A binder for this site on ribosomal RNA small subunit methyltransferase D, from Buchnera aphidicola, has to satisfy two kinds of chemistry at once. The strands and loops of the surface present mostly aliphatic and aromatic side chains, which favor burial, while the backbone running between them needs hydrogen-bonding partners. The binder considered here is a nanobody of 123 residues, numbered sequentially along its chain, as is the target, rather than by an antibody scheme. All structures are computed, and the effects on binding are estimates that no experiment has tested.

The target sequence is: MEMILKKNIIIRITGGKLNTQKIYTQRNLYMRPTTSIIREVLFNWLKNYIQQSYCLDCFSGSGILSFESVSRGASCVVSLDIKKKNVINIKNNISRLLINNIQFFHTNTLKWLKKSHQLFDIIFIDPPFYLNLVNITIDLIQKNNLLKNNSLVYIEYNIKKEVLSIPLNWTLYKIKKKKDKVFVLYKIFLKL

The starting design is: QVQLVETGGGLVQAGGSLRLSCVASGGDVEDYSVGWFRQAPGKERDFVAGIAGDVNIIYYQDSVKGRFTISRDNAKNTVYLQMNSLKPEDTAVYYCKASLNYHPYEPDDDDVWGRGTLVTVSS

Structure prediction before any mutation:
């Protein structure tokens, strides 16, 4: 194979046991990884919840939220992505970092959510903004019983691309706006 | 302080549609979370639908989801409630409420209310 080395985007893990370690991923005009500043904010919001948690990374991309979660003490992360190149990049980083508690699936997230019966403590929803997938993902998570009482759901979206429709049993816990991007964390309340 | 005036109420047959308007003055509607509430005779005021501030998050009561649509027009300083497939149980006085927090469904003592508009749905 002639092209063994390609230019990569370097992403640094911002905390936990893998702090400062590098994640390598390929250039992608459509992939905008969550910035280190926002990841520090998010994982500060999660500091009392992340230890020994079961996490779902719905649209993994570079995998950085999955790697941050493992670094900060998550018990297991399920990572989903439809793009084979993202799967390959994440698997290479898993091997290089000697990580053993990320389960990565090359799959359509919406189809996976319809079939899953696993419960999660923390779910990350950060799809590509041009695909308008946030609301259907919320609906599938709510309808297919992927949540525990007091589970947390993180949503990243662009206010110029989407208007979120949130179930009333999802209580707004934390929110941050930066230009057109909103980063929101919901706590889930389950009633009879 | 912001002020709200509801319009668009009236009498409609079951299955029909109405569009309510919540017109804001003395402040920009986009700086507030705006909620629609309704009160039937002898009942408490109940949340119907809301839009949270400048973050484009929308909430619906389960009984109206799929039938009602909330929207905001910042140029007209107005929040709308499009009510389709109306039922007799939708009969109520509808109020809009402005709040500075991101929870349009939870009333607060500092919230501002409109005076209400009557919606009557005949069978």
């Amino acid at each position: 194979m002639e092209m063994i080395l390609k230019k990569n985007i370097i992403i640094r893990i911002t905390g936990g046991k893998l702090n400062t370690q590098k994640i390598y991923t390929q250039r992608n005009l459509y992939m905008r990884p969550t910035t280190s500043i926002i990841r520090e904010v998010l994982f500060n919001w999660l500091k009392n919840y992340i230890q020994q948690s079961y996490c779902l990374d719905c649209f993994s991309g570079s995998g950085i939220l999955s790697f941050e979660s493992v670094s900060r003490g998550a018990s297991c992360v399920v990572s989903l992505d439809i793009k084979k190149k993202n799967v390959i990049n994440i698997k290479n980083n898993i091997s290089r970092l000697l990580i053993n508690n990320i389960q990565f699936f090359h799959t359509n997230t919406l189809k996976w959510l319809k079939k899953s019966h696993q419960l999660f403590d923390i779910i990350f929803i950060d799809p590509p903004f041009y695909l308008n997938l946030v609301n259907i993902t919320i609906d599938l998570i709510q309808k297919n019983n992927l949540l525990k009482n007091n589970s947390l759901v993180y949503i990243e979206y662009n206010i110029k691309k989407e208007v979120l429709s949130i179930p009333l049993n999802w209580t707004l816990y934390k929110i941050k706006k930066k230009k057109d991007k909103v980063f929101v964390l919901y706590k889930i309340f389950l009633k009879l | 302080q912001v002020q709200l005036v509801e319009t668009g109420g009236g009498l409609v047959q079951a299955g029909g549609s109405l569009r309510l308007s919540c017109v804001a003055s003395g402040g920009d509607v986009e700086d507030y979370s705006v909620g629609w509430f309704r009160q039937a005779p002898g009942k408490e005021r109940d949340f119907v639908a809301g839009i949270a501030g400048d973050v484009n998050i929308i909430y619906y009561q389960d009984s109206v989801k799929g039938r009602f649509t909330i929207s905001r027009d910042n140029a007209k300083n107005t929040v709308y409630l499009q009510m389709n497939s109306l039922k007799p149980e939708d009969t109520a006085v509808y109020y809009c409420k402005a709040s500075l927090n991101y929870h349009p469904y939870e009333p607060d003592d500092d919230d501002v209310w409109g005076r209400g508009t009557l919606v009557t749905v005949s069978s």

In the starting model, the nanobody's CDR2 pairs its backbone with target Leu164 and Ile166, CDR3 rests against target Leu168, Leu172 and Ile175, and framework Phe47 also meets Leu168. Each trial alters the incumbent, the best design so far, and is judged against it.

The first trial makes the replacement Ile57→Leu in CDR2, where the isoleucine lies against target Leu164 and Ile166. Predicted affinity is lower, and the starting design stays. The variant cannot be placed reliably on the target. Since leucine is equally large and nonpolar, the likely difficulty is shape, with the branch moved one carbon outward.

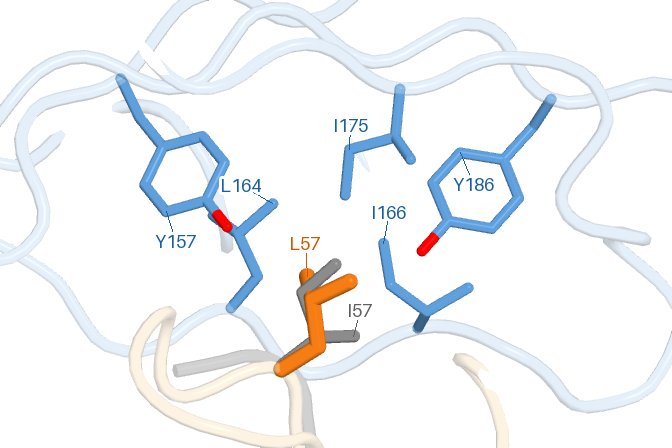
Ile57→Leu overlaid on the earlier design's pose near target Tyr157, Leu164 and Ile166, with the old side chain gray, the new one orange and target residues blue. Each close-up shows one of several predicted models, with close polar atoms joined by dashes; the text counts only contacts that most of the models share.

Asp28→Thr changes a CDR1 residue that has no persistent contact with the target. The replacement is predicted to be beneficial and enters the incumbent. Threonine also stays clear of the target, so the contacts do not explain the gain.

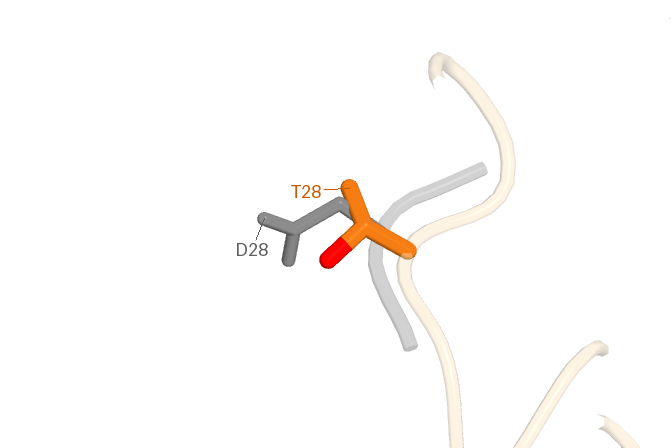
Asp28→Thr, with no target residue near enough to be drawn.

In CDR3, His103→Arg replaces a ring that rests on target Leu172. Predicted affinity is much higher, and the arginine is carried forward. It keeps that packing and adds a hydrogen bond to the Leu172 backbone, while binder Asp54 now packs against target Lys177. Arginine's length and flexibility may let it reach the backbone in a particularly comfortable geometry.

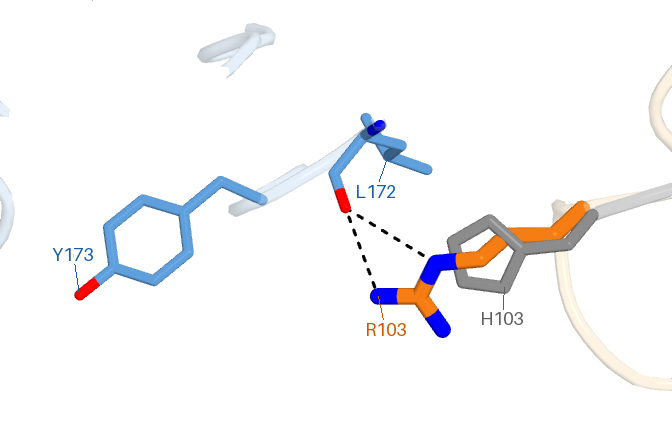
His103→Arg beside target Leu172 and Tyr173.

The next trial, Ile57→Val, shortens the CDR2 side chain that lies on target Leu164 and Ile166. This is predicted to be strongly deleterious and is discarded. Valine still touches both residues, but binder Asp54 loses its packing on Lys177 and binder Tyr59 its hydrogen bond to target Tyr186. Taken with the leucine result, this suggests that both the volume and the branching of isoleucine help to seat the loop.

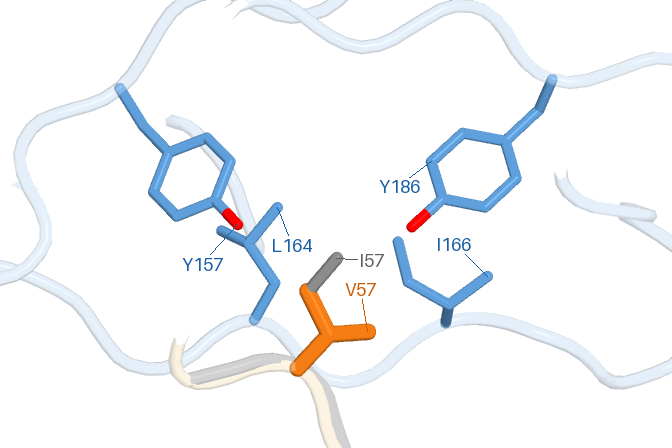
Ile57→Val among target Tyr157, Leu164, Ile166 and Tyr186.

Tyr59→Lys alters a CDR2 residue that lies across target Ile166 and Leu168 and hydrogen-bonds to Tyr186. Predicted affinity is far lower, leaving the incumbent unchanged. No dependable binding arrangement emerges, probably because a flexible, charged chain is a poor substitute for a ring that covers nonpolar surface and holds a hydroxyl in position.

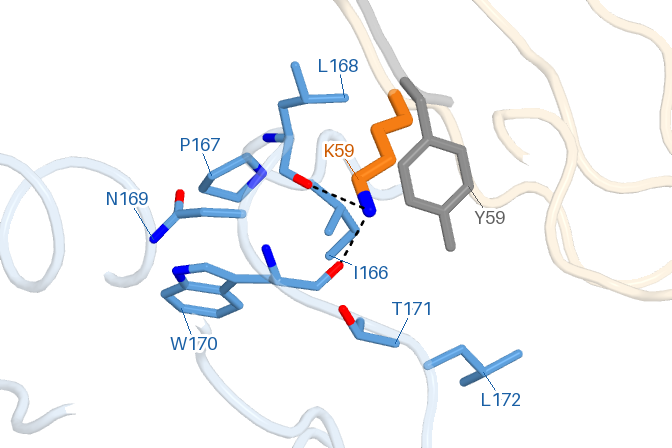
Tyr59→Lys, with target residues including Ile166, Leu168 and Trp170.

Asn56→Tyr and Tyr105→Trp are then tried together. In CDR2, Asn56 hydrogen-bonds to the backbone of target Ile159, touches Val163 and pairs its own backbone with Leu164; in CDR3, Tyr105 contacts target Leu168 and hydrogen-bonds to the Leu172 backbone. The pair is predicted to be very harmful, and neither is kept. The modelled placement becomes uncertain. Both side chains grow and might crowd the interface, but this trial cannot separate their effects.

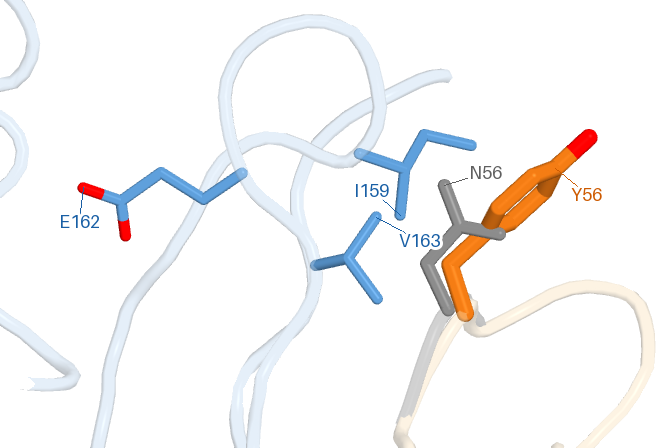
Asn56→Tyr near target Ile159, Glu162 and Val163.

Another paired trial combines Asp54→His and Val55→Thr in CDR2. The aspartate packs and forms a salt bridge with target Lys177, while the valine sits against Ile175 and Val182, with a backbone hydrogen bond to Tyr157. Together the replacements give much lower predicted affinity and are dropped. The variant has no well-defined position on the target. Losing the negative charge or bringing a hydroxyl into a nonpolar contact could each be responsible.

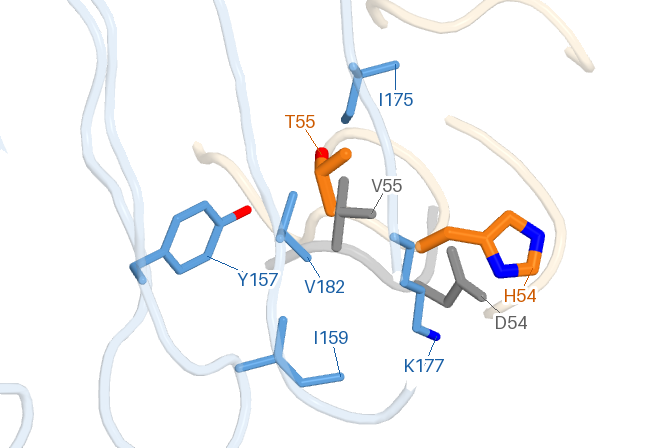
Asp54→His and Val55→Thr overlaid on the earlier design's pose, with target Tyr157, Ile175, Lys177 and Val182.

Val55→Phe changes only the valine, which nestles against target Ile175 and Val182. It is predicted to be highly deleterious, so valine remains. Again the complex cannot be modelled with confidence. Phenylalanine preserves the nonpolar character, which suggests that its ring is too large for the space.

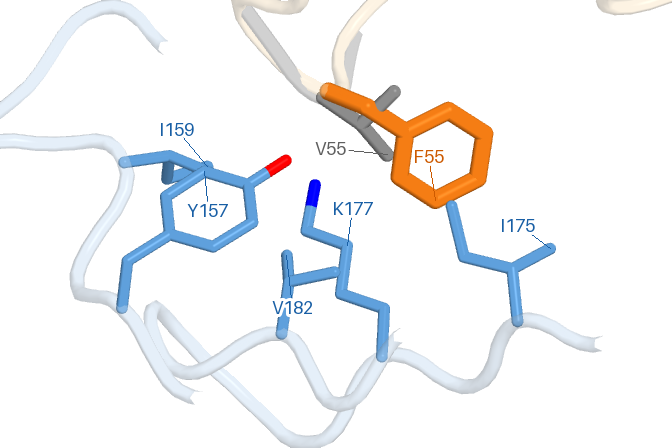
Val55→Phe among target Tyr157, Ile159, Ile175 and Val182.

Asp108→Gly removes a CDR3 side chain that makes no lasting contact with the target. Predicted affinity is higher, and this variant becomes the incumbent. Glycine makes no such contact either; altered loop flexibility or charge may matter, but the interface offers no direct explanation.

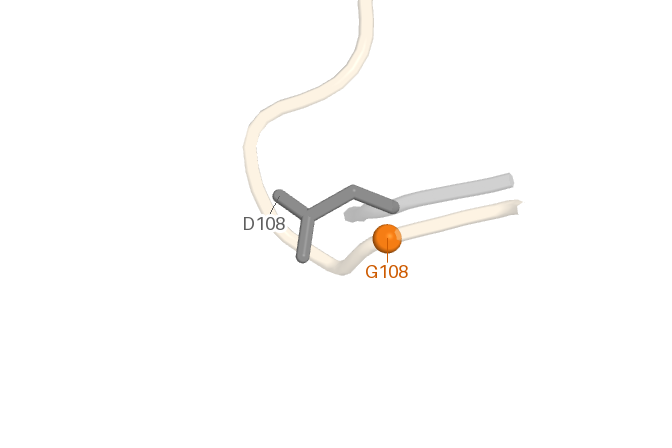
Asp108→Gly, with no target residue within drawing range.

Ile58→Leu and Tyr59→Asp change adjacent CDR2 positions. Ile58 touches target Val163 and pairs its backbone with Leu164 and Ile166, while Tyr59 covers Ile166 and Leu168 and bonds to Tyr186. The combination is predicted to be severely harmful and is set aside. No reliable complex is obtained. As with lysine, a charge in place of the ring at position 59 is a plausible cause, although the contribution of Leu58 is unknown.

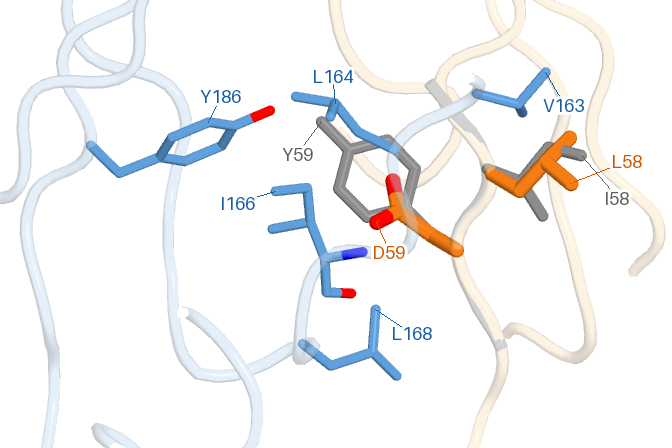
Ile58→Leu and Tyr59→Asp overlaid on the earlier design's pose, near target Val163, Leu164, Ile166, Leu168 and Tyr186.

The following trial joins Asn56→Lys in CDR2 with Asp109→Pro in CDR3. Asn56 now touches target Ile159 as well as Val163 and hydrogen-bonds to the backbones of Ile159 and Leu164, whereas Asp109 has no regular partner on the target. The pair is predicted to be helpful, and both are adopted. Lysine reproduces the asparagine's contacts, and proline stays out of the interface. Lysine might benefit from nearby target Glu162, though no salt bridge is seen, and proline might stiffen CDR3; neither can be credited alone.

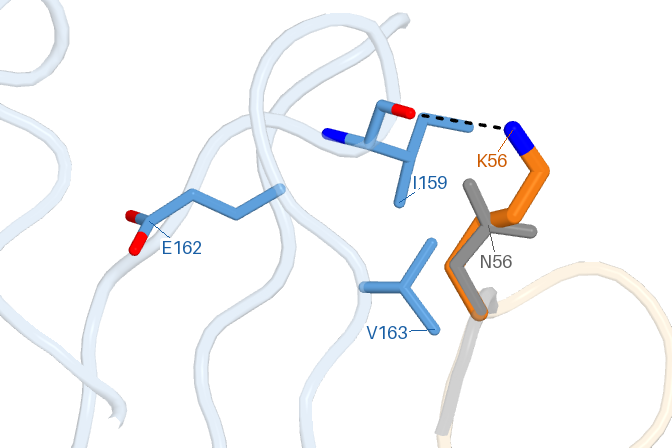
Asn56→Lys beside target Ile159, Glu162 and Val163.

Tyr105→Trp is now tested by itself. In the incumbent, this tyrosine packs against target Leu168 and Thr171 and hydrogen-bonds to the Leu172 backbone. Predicted affinity is sharply lower, and tyrosine is retained. Tryptophan keeps only the Leu168 contact, and although binder Tyr102 gains contact with Leu172, binder Ile57 loses target Tyr157. The larger ring apparently cannot reproduce tyrosine's fit and polar contact, which could also account for the earlier paired result without implicating Tyr56.

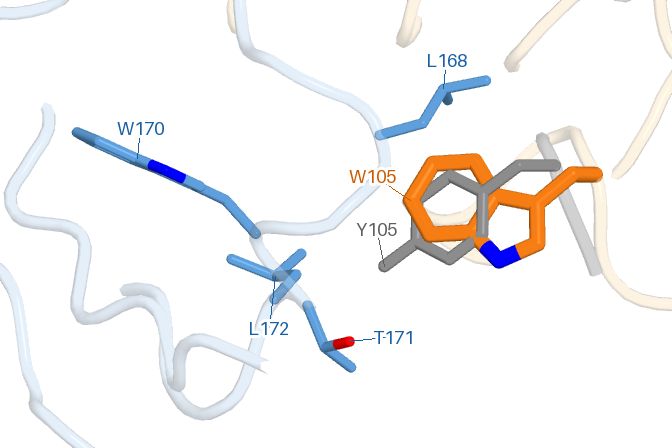
Tyr105→Trp with target Leu168, Trp170, Thr171 and Leu172.

Arg103→Asn shortens the CDR3 residue that hydrogen-bonds to the backbone of target Leu172. The replacement is predicted to be strongly deleterious, so arginine stays. Asparagine also bonds to that backbone and packs on Leu172, as binder Tyr102 now does, but binder Tyr105 shifts its hydrogen bond from Leu172 to the Trp170 backbone. A bond from position 103 is therefore not sufficient. Arginine's advantage over both histidine and asparagine may lie in its charge, or in a reach that leaves its neighbors well placed.

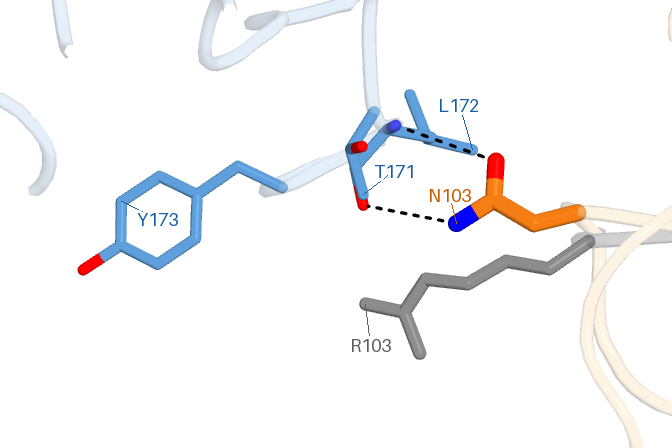
Arg103→Asn next to target Thr171, Leu172 and Tyr173.

Tyr105→Leu puts an aliphatic side chain in place of the ring that meets target Leu168, Thr171 and the Leu172 backbone. Predicted affinity is much lower, and the incumbent stands. Leucine only grazes Leu168. Binder Arg103 trades the Leu172 backbone for those of Leu168 and Trp170, Tyr102 gains contact with Leu172, and Ile57 parts from Tyr157. Since neither a larger nor a smaller hydrophobic residue serves, tyrosine's ring and hydroxyl together probably hold CDR3 in register.

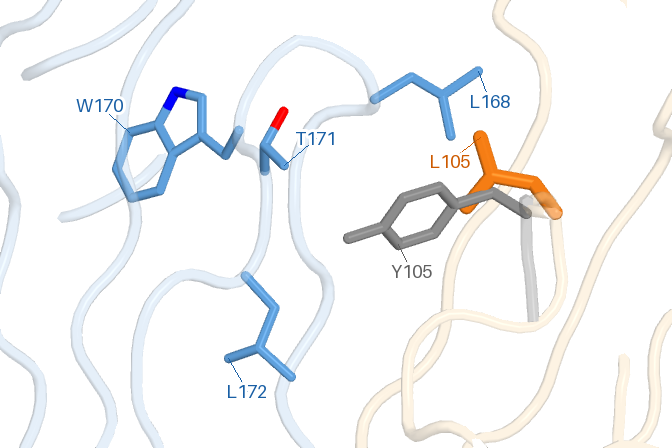
Tyr105→Leu alongside target Leu168, Trp170, Thr171 and Leu172.

Asp54→Tyr replaces the CDR2 carboxylate that forms a salt bridge with target Lys177. It is predicted to be very harmful and is not kept. Tyrosine packs against the lysine, and binder Tyr102 picks up Leu172, but the ion pair is gone. Packing seems unable to make up for the charge, in keeping with the earlier variant carrying His54.

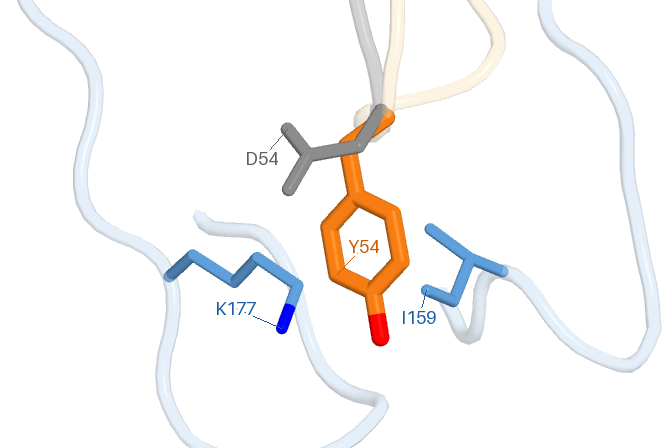
Asp54→Tyr near target Ile159 and Lys177.

The best design overall carries Asp28→Thr, Asn56→Lys, His103→Arg, Asp108→Gly and Asp109→Pro. Its predicted affinity is far higher than that of the starting design, and its interface is modelled with confidence.

Its sequence is: QVQLVETGGGLVQAGGSLRLSCVASGGTVEDYSVGWFRQAPGKERDFVAGIAGDVKIIYYQDSVKGRFTISRDNAKNTVYLQMNSLKPEDTAVYYCKASLNYRPYEPGPDDVWGRGTLVTVSS

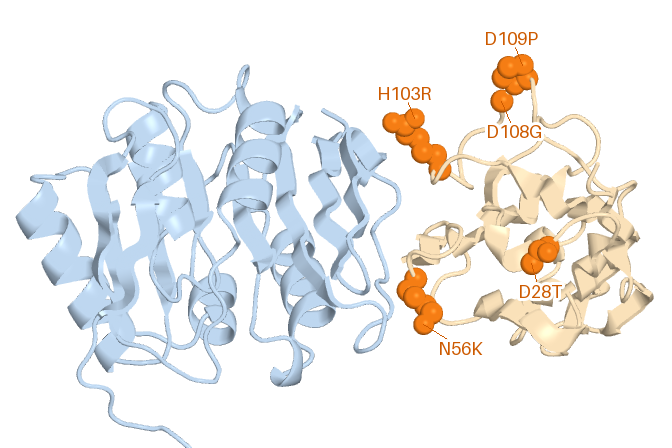
The whole final complex, with the target pale blue, the binder pale orange and the side chains that differ from the start as orange spheres.

The predictions favor a binder whose CDR2 pairs with the backbone of target Leu164 and Ile166 and presents closely fitted side chains: an acid at 54 for Lys177, a small nonpolar residue at 55 for Ile175 and Val182, isoleucine at 57, and tyrosine at 59 for Ile166 and Tyr186. Position 56 accommodates asparagine or lysine, while Ile58 remains on Val163 without having been tested alone. In CDR3, they favor arginine at 103 and tyrosine at 105, both bonded to the backbone of target Leu172. Replacing noncontacting aspartates at 28 and 108 is also favored, for reasons the contacts do not reveal. The changes predicted to weaken binding, and so to avoid, are loss of the acid at 54, aromatic bulk at 55, even conservative reshaping at 57, charge at 59, a shorter side chain at 103, and a purely packing residue at 105.